# A minibinder against a translation initiation inhibitor

The starting design is a helical minibinder of 82 residues that lays its first helix across the target, a translation initiation inhibitor. All structures here come from a model, and every effect on binding is predicted by scoring them, not measured.

Target sequence: MKREIIRVEPLSNWLERFKAPTSVVTRHGDTIYVSGLPPFDPVTGEVVHAPLERQTELVLEQLKLCVETAGSSLDNMLKCNVYCTSVEQFATVNAIYARYFPKDPLARIFVCVPAWPGHFDIEIDCIAAV

Starting design: QRLSPSEIRILFFLRAAYLNAKEEAGGDPDKTIRIFKEKIKAYKKENGIDKNPDSLENFKNALEYFAERIPEVAAHYDPLLQ

Predicted structure:
Amino acid sequence: MKREIIRVEPLSNWLERFKAPTSVVTRHGDTIYVSGLPPFDPVTGEVVHAPLERQTELVLEQLKLCVETAGSSLDNMLKCNVYCTSVEQFATVNAIYARYFPKDPLARIFVCVPAWPGHFDIEIDCIAAV
Amino acid sequence: QRLSPSEIRILFFLRAAYLNAKEEAGGDPDKTIRIFKEKIKAYKKENGIDKNPDSLENFKNALEYFAERIPEVAAHYDPLLQ
């Protein structure tokens, strides 16, 4: 069985403009894989220059949009990988993240990376069931 | 910015709908706006936007935010809001 590519607009269109060799969502059987994406301005598609709280909200709303477009939901997510740029960010990110997963939280790793080319502070990817 | 999660979600809809309208219109500006308005009407109906004052306010704020950043949309703000 081949992986299926699921487009999620406007995110898929924005990735094509950046010529990234990345699909926003792939599906194989009943499993959905969602790329980590930068916090995009939802109107312009540019990576935001915004406080961490706003970046985290955008990334989580993008994640929600992706899983819902693929026929899943936040409640059917299985695993998240959270990447940020500093340990000092953990408390803020966790507080916002918990609003989206208030009960029976997912399997998760939360790690720091030095940077992305776009100069933002957070990405989240996930695996979900359909 | 003062955008709530609900307003952010509406903005993602608006951007996708505008992108799709432009593609369907073959780039024709007037046809783009007509198709965009149709997509907005369908969204509002499907999501009961006009039936709840908070939902209507969220939609209005999102459309205003969107229009401020896209001149072609700003020119048609009032018809798009209705």

In the middle of helix 1, the binder's Phe12 sits among the target's Pro10, Trp14, Pro42, Gln62 and Leu65. Nearby, binder Ile8 rests against target Leu58 and Glu61, and binder Arg9 forms a salt bridge with target Glu68. The target's Val43, in a loop, is surrounded by the binder's Leu11, Arg15, Tyr65, Phe66, Arg69 and Ile70, while the binder's N-terminal loop reaches target Arg54.

Every substitution is in the binder. Each design is made from, and compared with, the best so far, called the working design.

## Along helix 1

Design 1. What does Ala16Leu, in helix 1, do?

Result: Predicted affinity falls. Alanine lies against the target's Glu9, whereas the leucine variant cannot be placed reliably on the target. There may be too little room here for a larger side chain.

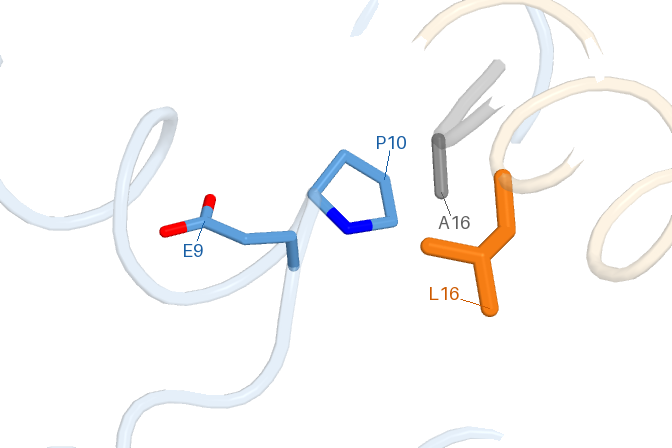
Ala16Leu beside target Glu9 and Pro10, with the old side chain in gray, the new one in orange and target residues in blue. These views use one predicted model apiece and draw its polar contacts as dashes; the text counts only contacts that most of the models share.

Design 2. How do Pro5Ala and Ala16Phe, both in helix 1, fare together?

Result: The pair scores below the working design. Pro5 originally grazes the target's Glu61 and Tyr100, but the variant has no dependable binding mode. Crowding at position 16 would fit both leucine and phenylalanine, although losing the proline may also contribute.

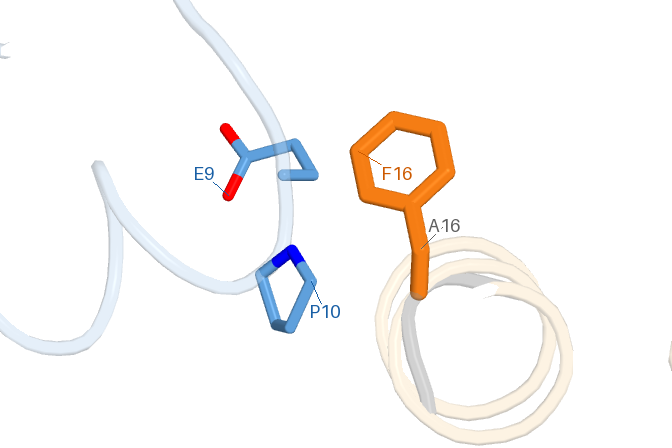
Ala16Phe near target Glu9 and Pro10, with the variant laid onto the earlier design's pose.

Design 3. What follows from Leu19Met in helix 1 and Arg69Val in helix 3?

Result: Predicted affinity is about unchanged, and neither substitution is kept. Methionine retains leucine's contact with target Asn13 and also reaches Glu9 and Pro10, while valine touches target Val43 as arginine does. Touching more of the target does not necessarily improve a design.

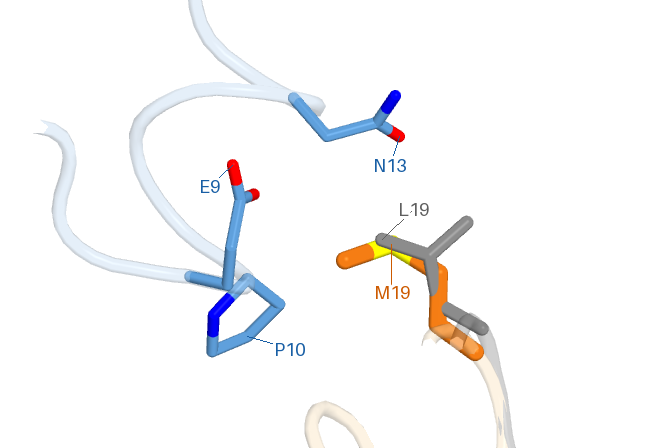
Leu19Met with target Glu9, Pro10 and Asn13.

Design 4. What happens with Ile8Phe and Arg15Gln in helix 1?

Result: This design scores far below the working design. Ile8 normally lies against target Leu58 and Glu61, and Arg15 touches target Pro10 and Val43, hydrogen bonding to the latter's backbone. The variant's placement is uncertain. A rigid ring may fit poorly in the isoleucine's space, but either substitution could be responsible.

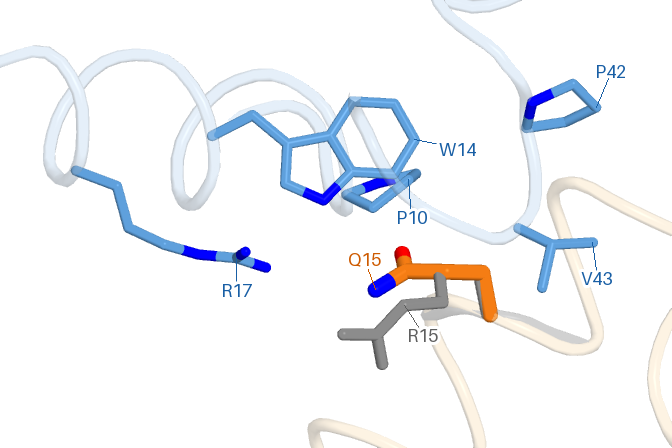
Arg15Gln laid onto the earlier design's pose, near target Pro10, Trp14, Arg17, Pro42 and Val43.

Design 5. How does helix 1 respond to Arg9Tyr with Phe12Met?

Result: Predicted affinity falls. Tyrosine lacks the charge that pairs Arg9 with target Glu68, and methionine puts a flexible chain in place of the ring lying between target Trp14, Pro42 and Leu65. Either loss could matter, though the modelled complex is too uncertain to show new contacts.

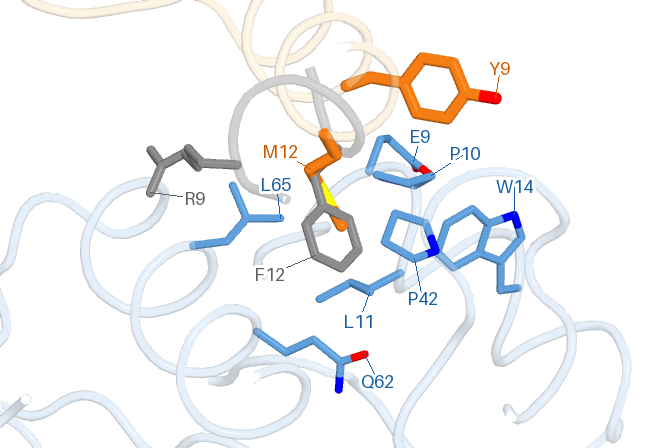
Phe12Met and Arg9Tyr with target residues including Pro10, Trp14, Pro42 and Leu65.

## The binder's loops and the central patch

Design 6. What comes of Leu3Glu in the N-terminal loop and Arg15Tyr in helix 1?

Result: The design scores about level with the working design and is set aside. Position 3 loses its contact with target Arg54. Tyr15 gives up the backbone hydrogen bond to target Val43, but reaches Trp14 and removes a positive charge near the target's Arg17. Elsewhere, binder Ser6 gains a hydrogen bond to target Glu61, while binder Ala16 and Leu19 let go of target Glu9 and Asn13. Gains and losses may cancel.

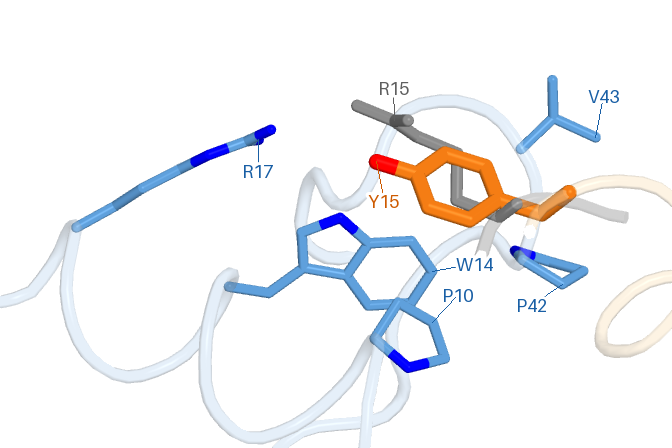
Arg15Tyr with target Pro10, Trp14, Arg17, Pro42 and Val43.

Design 7. What is the effect of Pro5Lys, early in helix 1, with Ile70Val, in the loop after helix 3?

Result: The combination scores below the working design. Beforehand, Pro5 lightly touches target Glu61 and Tyr100, and Ile70 meets target Val43; afterwards, no trustworthy arrangement emerges. Proline often suits the start of a helix, and the shorter valine may cover Val43 less well, but these effects cannot be separated.

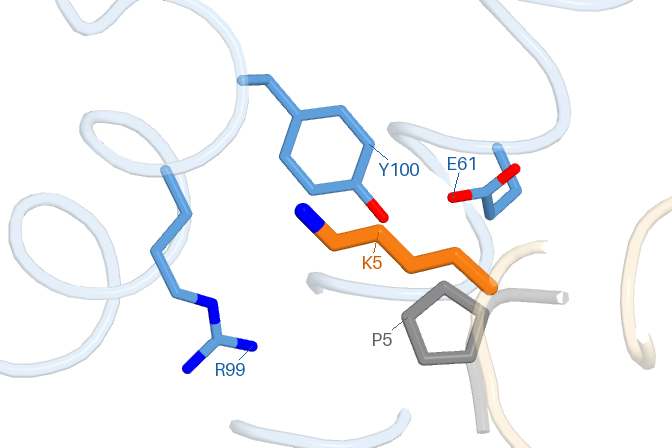
Pro5Lys near target Glu61, Arg99 and Tyr100.

Design 8. What if Phe12Leu and Arg15Ile put two branched aliphatic side chains in helix 1?

Result: Predicted affinity falls sharply. Leucine offers less surface than the ring it replaces among target Pro10, Trp14 and Pro42, and isoleucine has no polar side-chain group to offer the backbone of target Val43. These are plausible costs only, since the variant cannot be positioned with confidence.

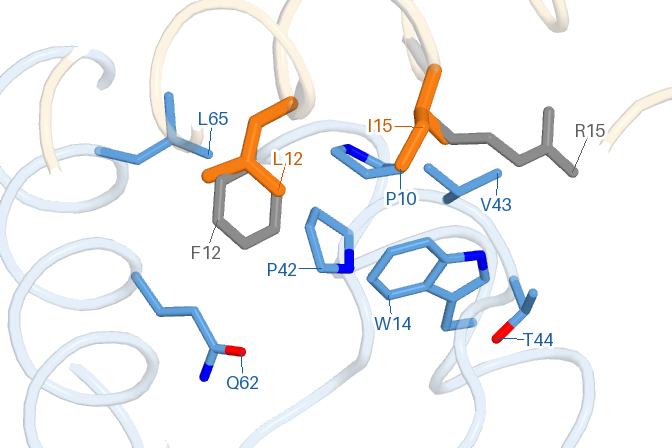
Phe12Leu and Arg15Ile laid onto the earlier design's pose, near target residues including Pro10, Trp14, Pro42, Val43 and Leu65.

Design 9. How do Leu3Pro in the N-terminal loop and Phe66Tyr in helix 3 fare?

Result: The pair scores far above the working design, and both substitutions are carried forward. Where leucine rests on target Arg54, proline only brushes Pro42, Arg54 and Glu57. Tyr66 keeps the contact with target Val43, and binder Phe12 gains one with target Glu61. These small shifts do not explain so large a gain. Proline may stiffen the loop, but neither substitution is tested alone.

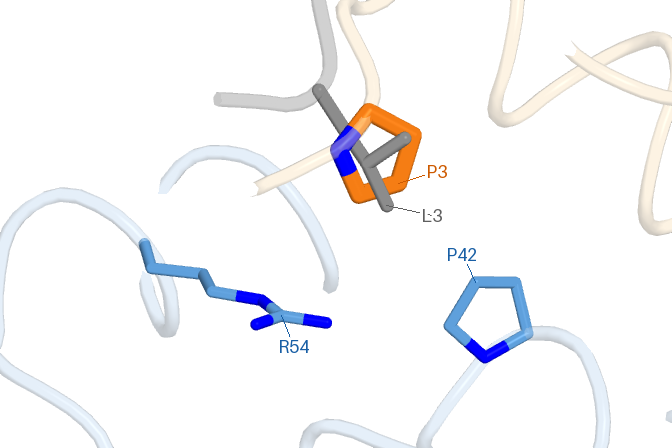
Leu3Pro near target Pro42 and Arg54.

Design 10. What do Leu11Phe and Phe12Tyr, neighbours in helix 1, do?

Result: Predicted affinity falls. Binder position 11 still meets target Pro42 and Val43, but Tyr12 lacks phenylalanine's contacts with target Trp14 and Gln62. Binder Arg15 also loses its hydrogen bond to the backbone of target Val43. The added hydroxyl may suit this largely nonpolar patch poorly, or the bulkier neighbour may displace the helix.

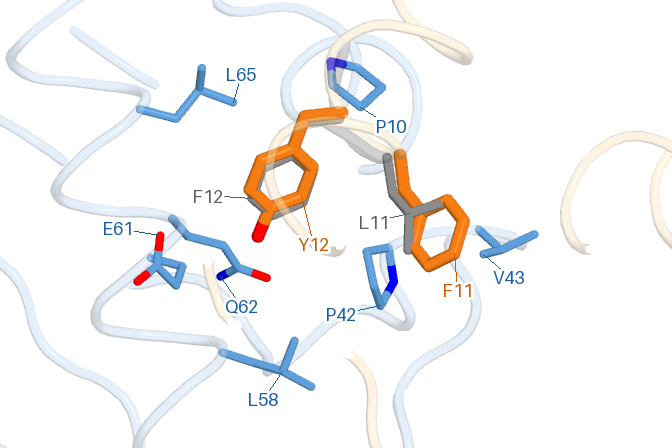
Phe12Tyr and Leu11Phe with target residues including Pro10, Pro42, Val43, Gln62 and Leu65.

## The N-terminal region and the target's charged helix

Design 11. What does Pro5Val do on its own, early in helix 1?

Result: It scores below the working design. Proline now lies against target Glu57 and Glu61, and valine does too. Further along, binder Ile8 gains target Arg54, but Arg9 loses target Leu65 and Phe12 loses target Glu61. Proline may help set the helix's position, which would also fit the designs carrying alanine or lysine here.

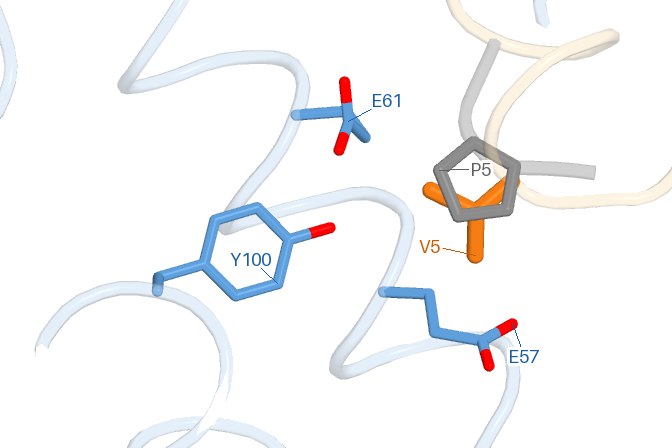
Pro5Val with target Glu57, Glu61 and Tyr100.

Design 12. What happens when Arg9Met removes a charge from helix 1?

Result: Predicted affinity falls. Methionine keeps the contact with target Leu65 and lies along Glu61 and Lys64, but cannot form arginine's salt bridge to target Glu68. That bridge appears to outweigh any repulsion between the arginine and target Lys64.

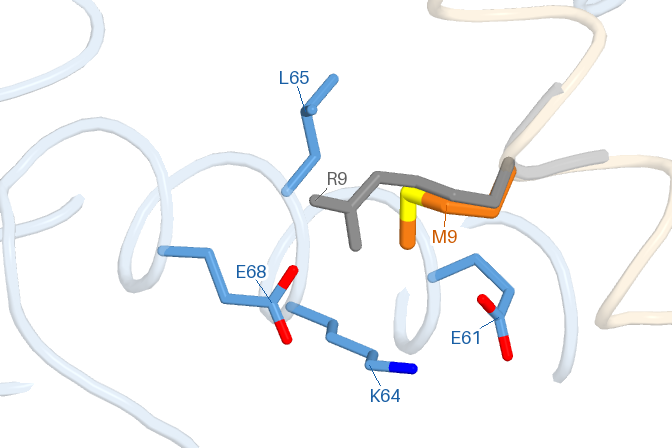
Arg9Met with target Glu61, Lys64, Leu65 and Glu68.

Design 13. What follows from Arg2Glu in the N-terminal loop and Phe13Glu in helix 1?

Result: Predicted affinity rises, and both substitutions join the working design. Arg2 already touches target Arg54; glutamate keeps that contact and adds a salt bridge. Position 13 goes from no lasting contact to skimming target Leu65, and binder Leu19 gains target Pro10. The new charge pair is a natural explanation, although its share is not isolated.

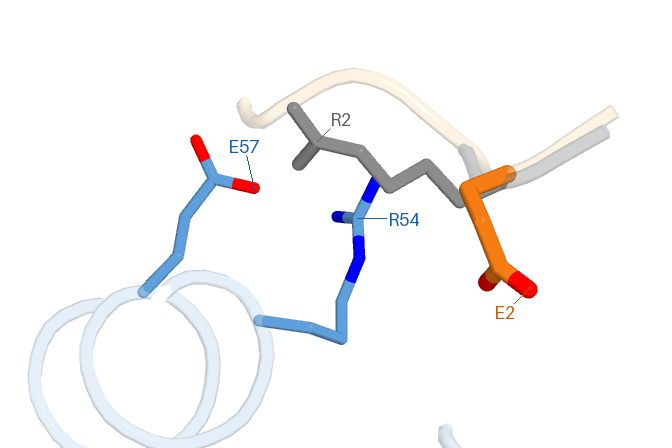
Arg2Glu with target Arg54 and Glu57.

## The middle of helix 1, and helix 4

Design 14. How does Arg9Leu combine with Arg15Tyr in helix 1?

Result: The design scores far below the working design. The outgoing arginines supply the salt bridge to target Glu68 and the hydrogen bond to the backbone of target Val43, and the variant yields no reliable complex. Since Tyr15 is tolerated in design 6 and replacing Arg9 is costly in design 12, suspicion leans toward Arg9Leu, though the backgrounds differ.

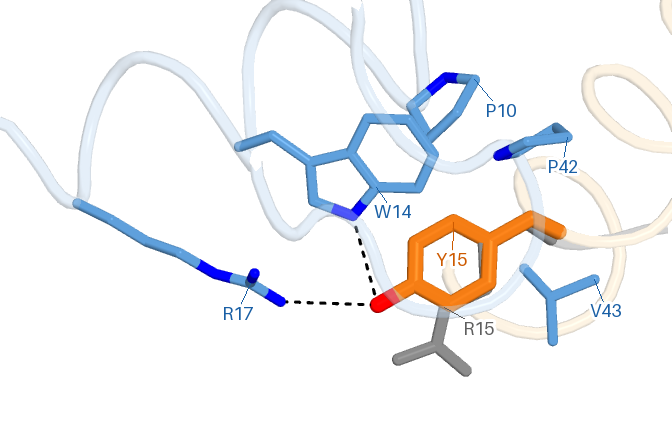
Arg15Tyr near target Pro10, Trp14, Arg17, Pro42 and Val43.

Design 15. What does Arg15Ser do alone?

Result: It scores above the working design and is carried forward. Serine keeps arginine's current contacts with target Pro10 and Trp14, and hydrogen bonds to the backbone of target Pro42 instead of Val43. Binder Phe12 gains the target's Leu11, while binder Pro5 loses target Glu57. A small polar side chain may help by holding the loop without repelling target Arg17. Removing the charge is no guarantee, as the paired designs with glutamine, tyrosine or isoleucine show.

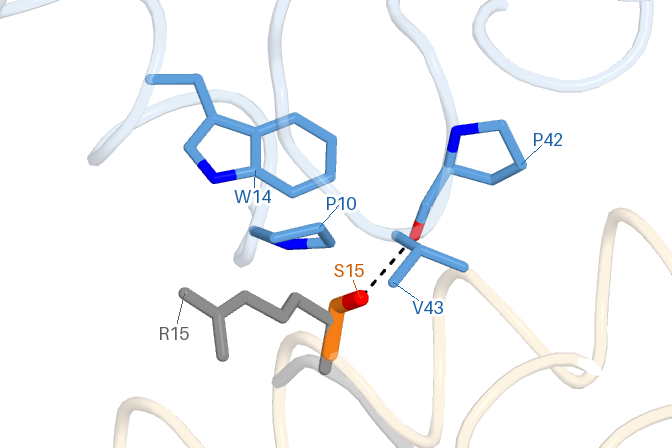
Arg15Ser with target Pro10, Trp14, Pro42 and Val43.

Design 16. What is the effect of Ala75Lys, in helix 4?

Result: Predicted affinity holds about steady, and the substitution is not kept. Neither alanine nor lysine makes a persistent contact with the target, which probably explains the indifference.

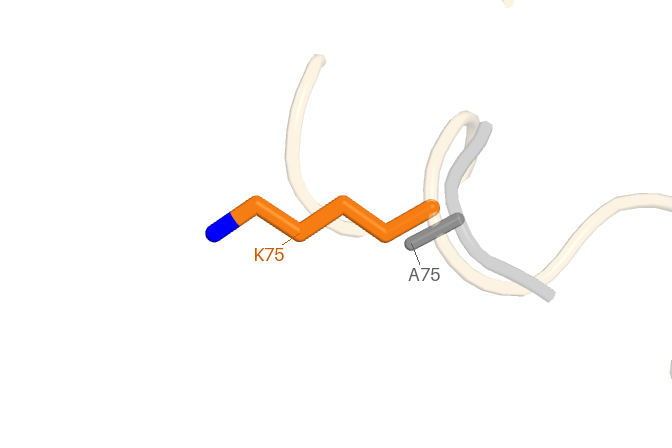
Ala75Lys, with no target residue close enough to be drawn.

## The interface as a whole

The best design is design 15, which carries Arg2Glu, Leu3Pro, Phe13Glu, Arg15Ser and Phe66Tyr. It scores far above the starting design, and its interface is modelled with confidence.

Final design: QEPSPSEIRILFELSAAYLNAKEEAGGDPDKTIRIFKEKIKAYKKENGIDKNPDSLENFKNALEYYAERIPEVAAHYDPLLQ

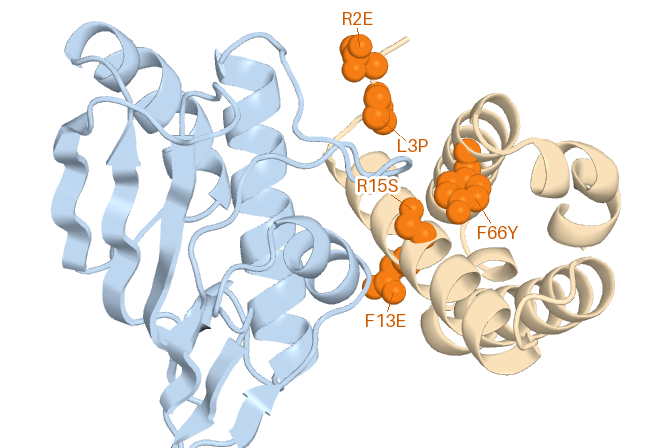
The whole final complex, with the target in pale blue, the binder in pale orange and side chains that differ from the start as orange spheres.

The predictions favor an interface centred on phenylalanine at binder position 12, among the target's Pro10, Leu11, Trp14, Pro42 and Leu65. Beside it, they favor a small hydrogen-bonding serine at 15 and a compact alanine at 16. Binder Ile8 covers target Leu58, and the binder's Leu11, Tyr65, Tyr66, Arg69 and Ile70 enclose target Val43, though none of these positions is tested alone.

Along the target's charged helix, the favored binder offers opposite charges: Arg9 for target Glu68 and, less certainly, Glu2 for target Arg54. It keeps proline at 5 and pairs Tyr66 with Pro3, whose backbone hydrogen bonds to target Arg54 in the final model.

The clearest things to avoid, by these predictions, are added bulk at binder position 16, loss of the positive charge at 9 and replacement of Pro5. Phe12 is also best left in place, since every design that replaces it scores lower, though always alongside a second substitution.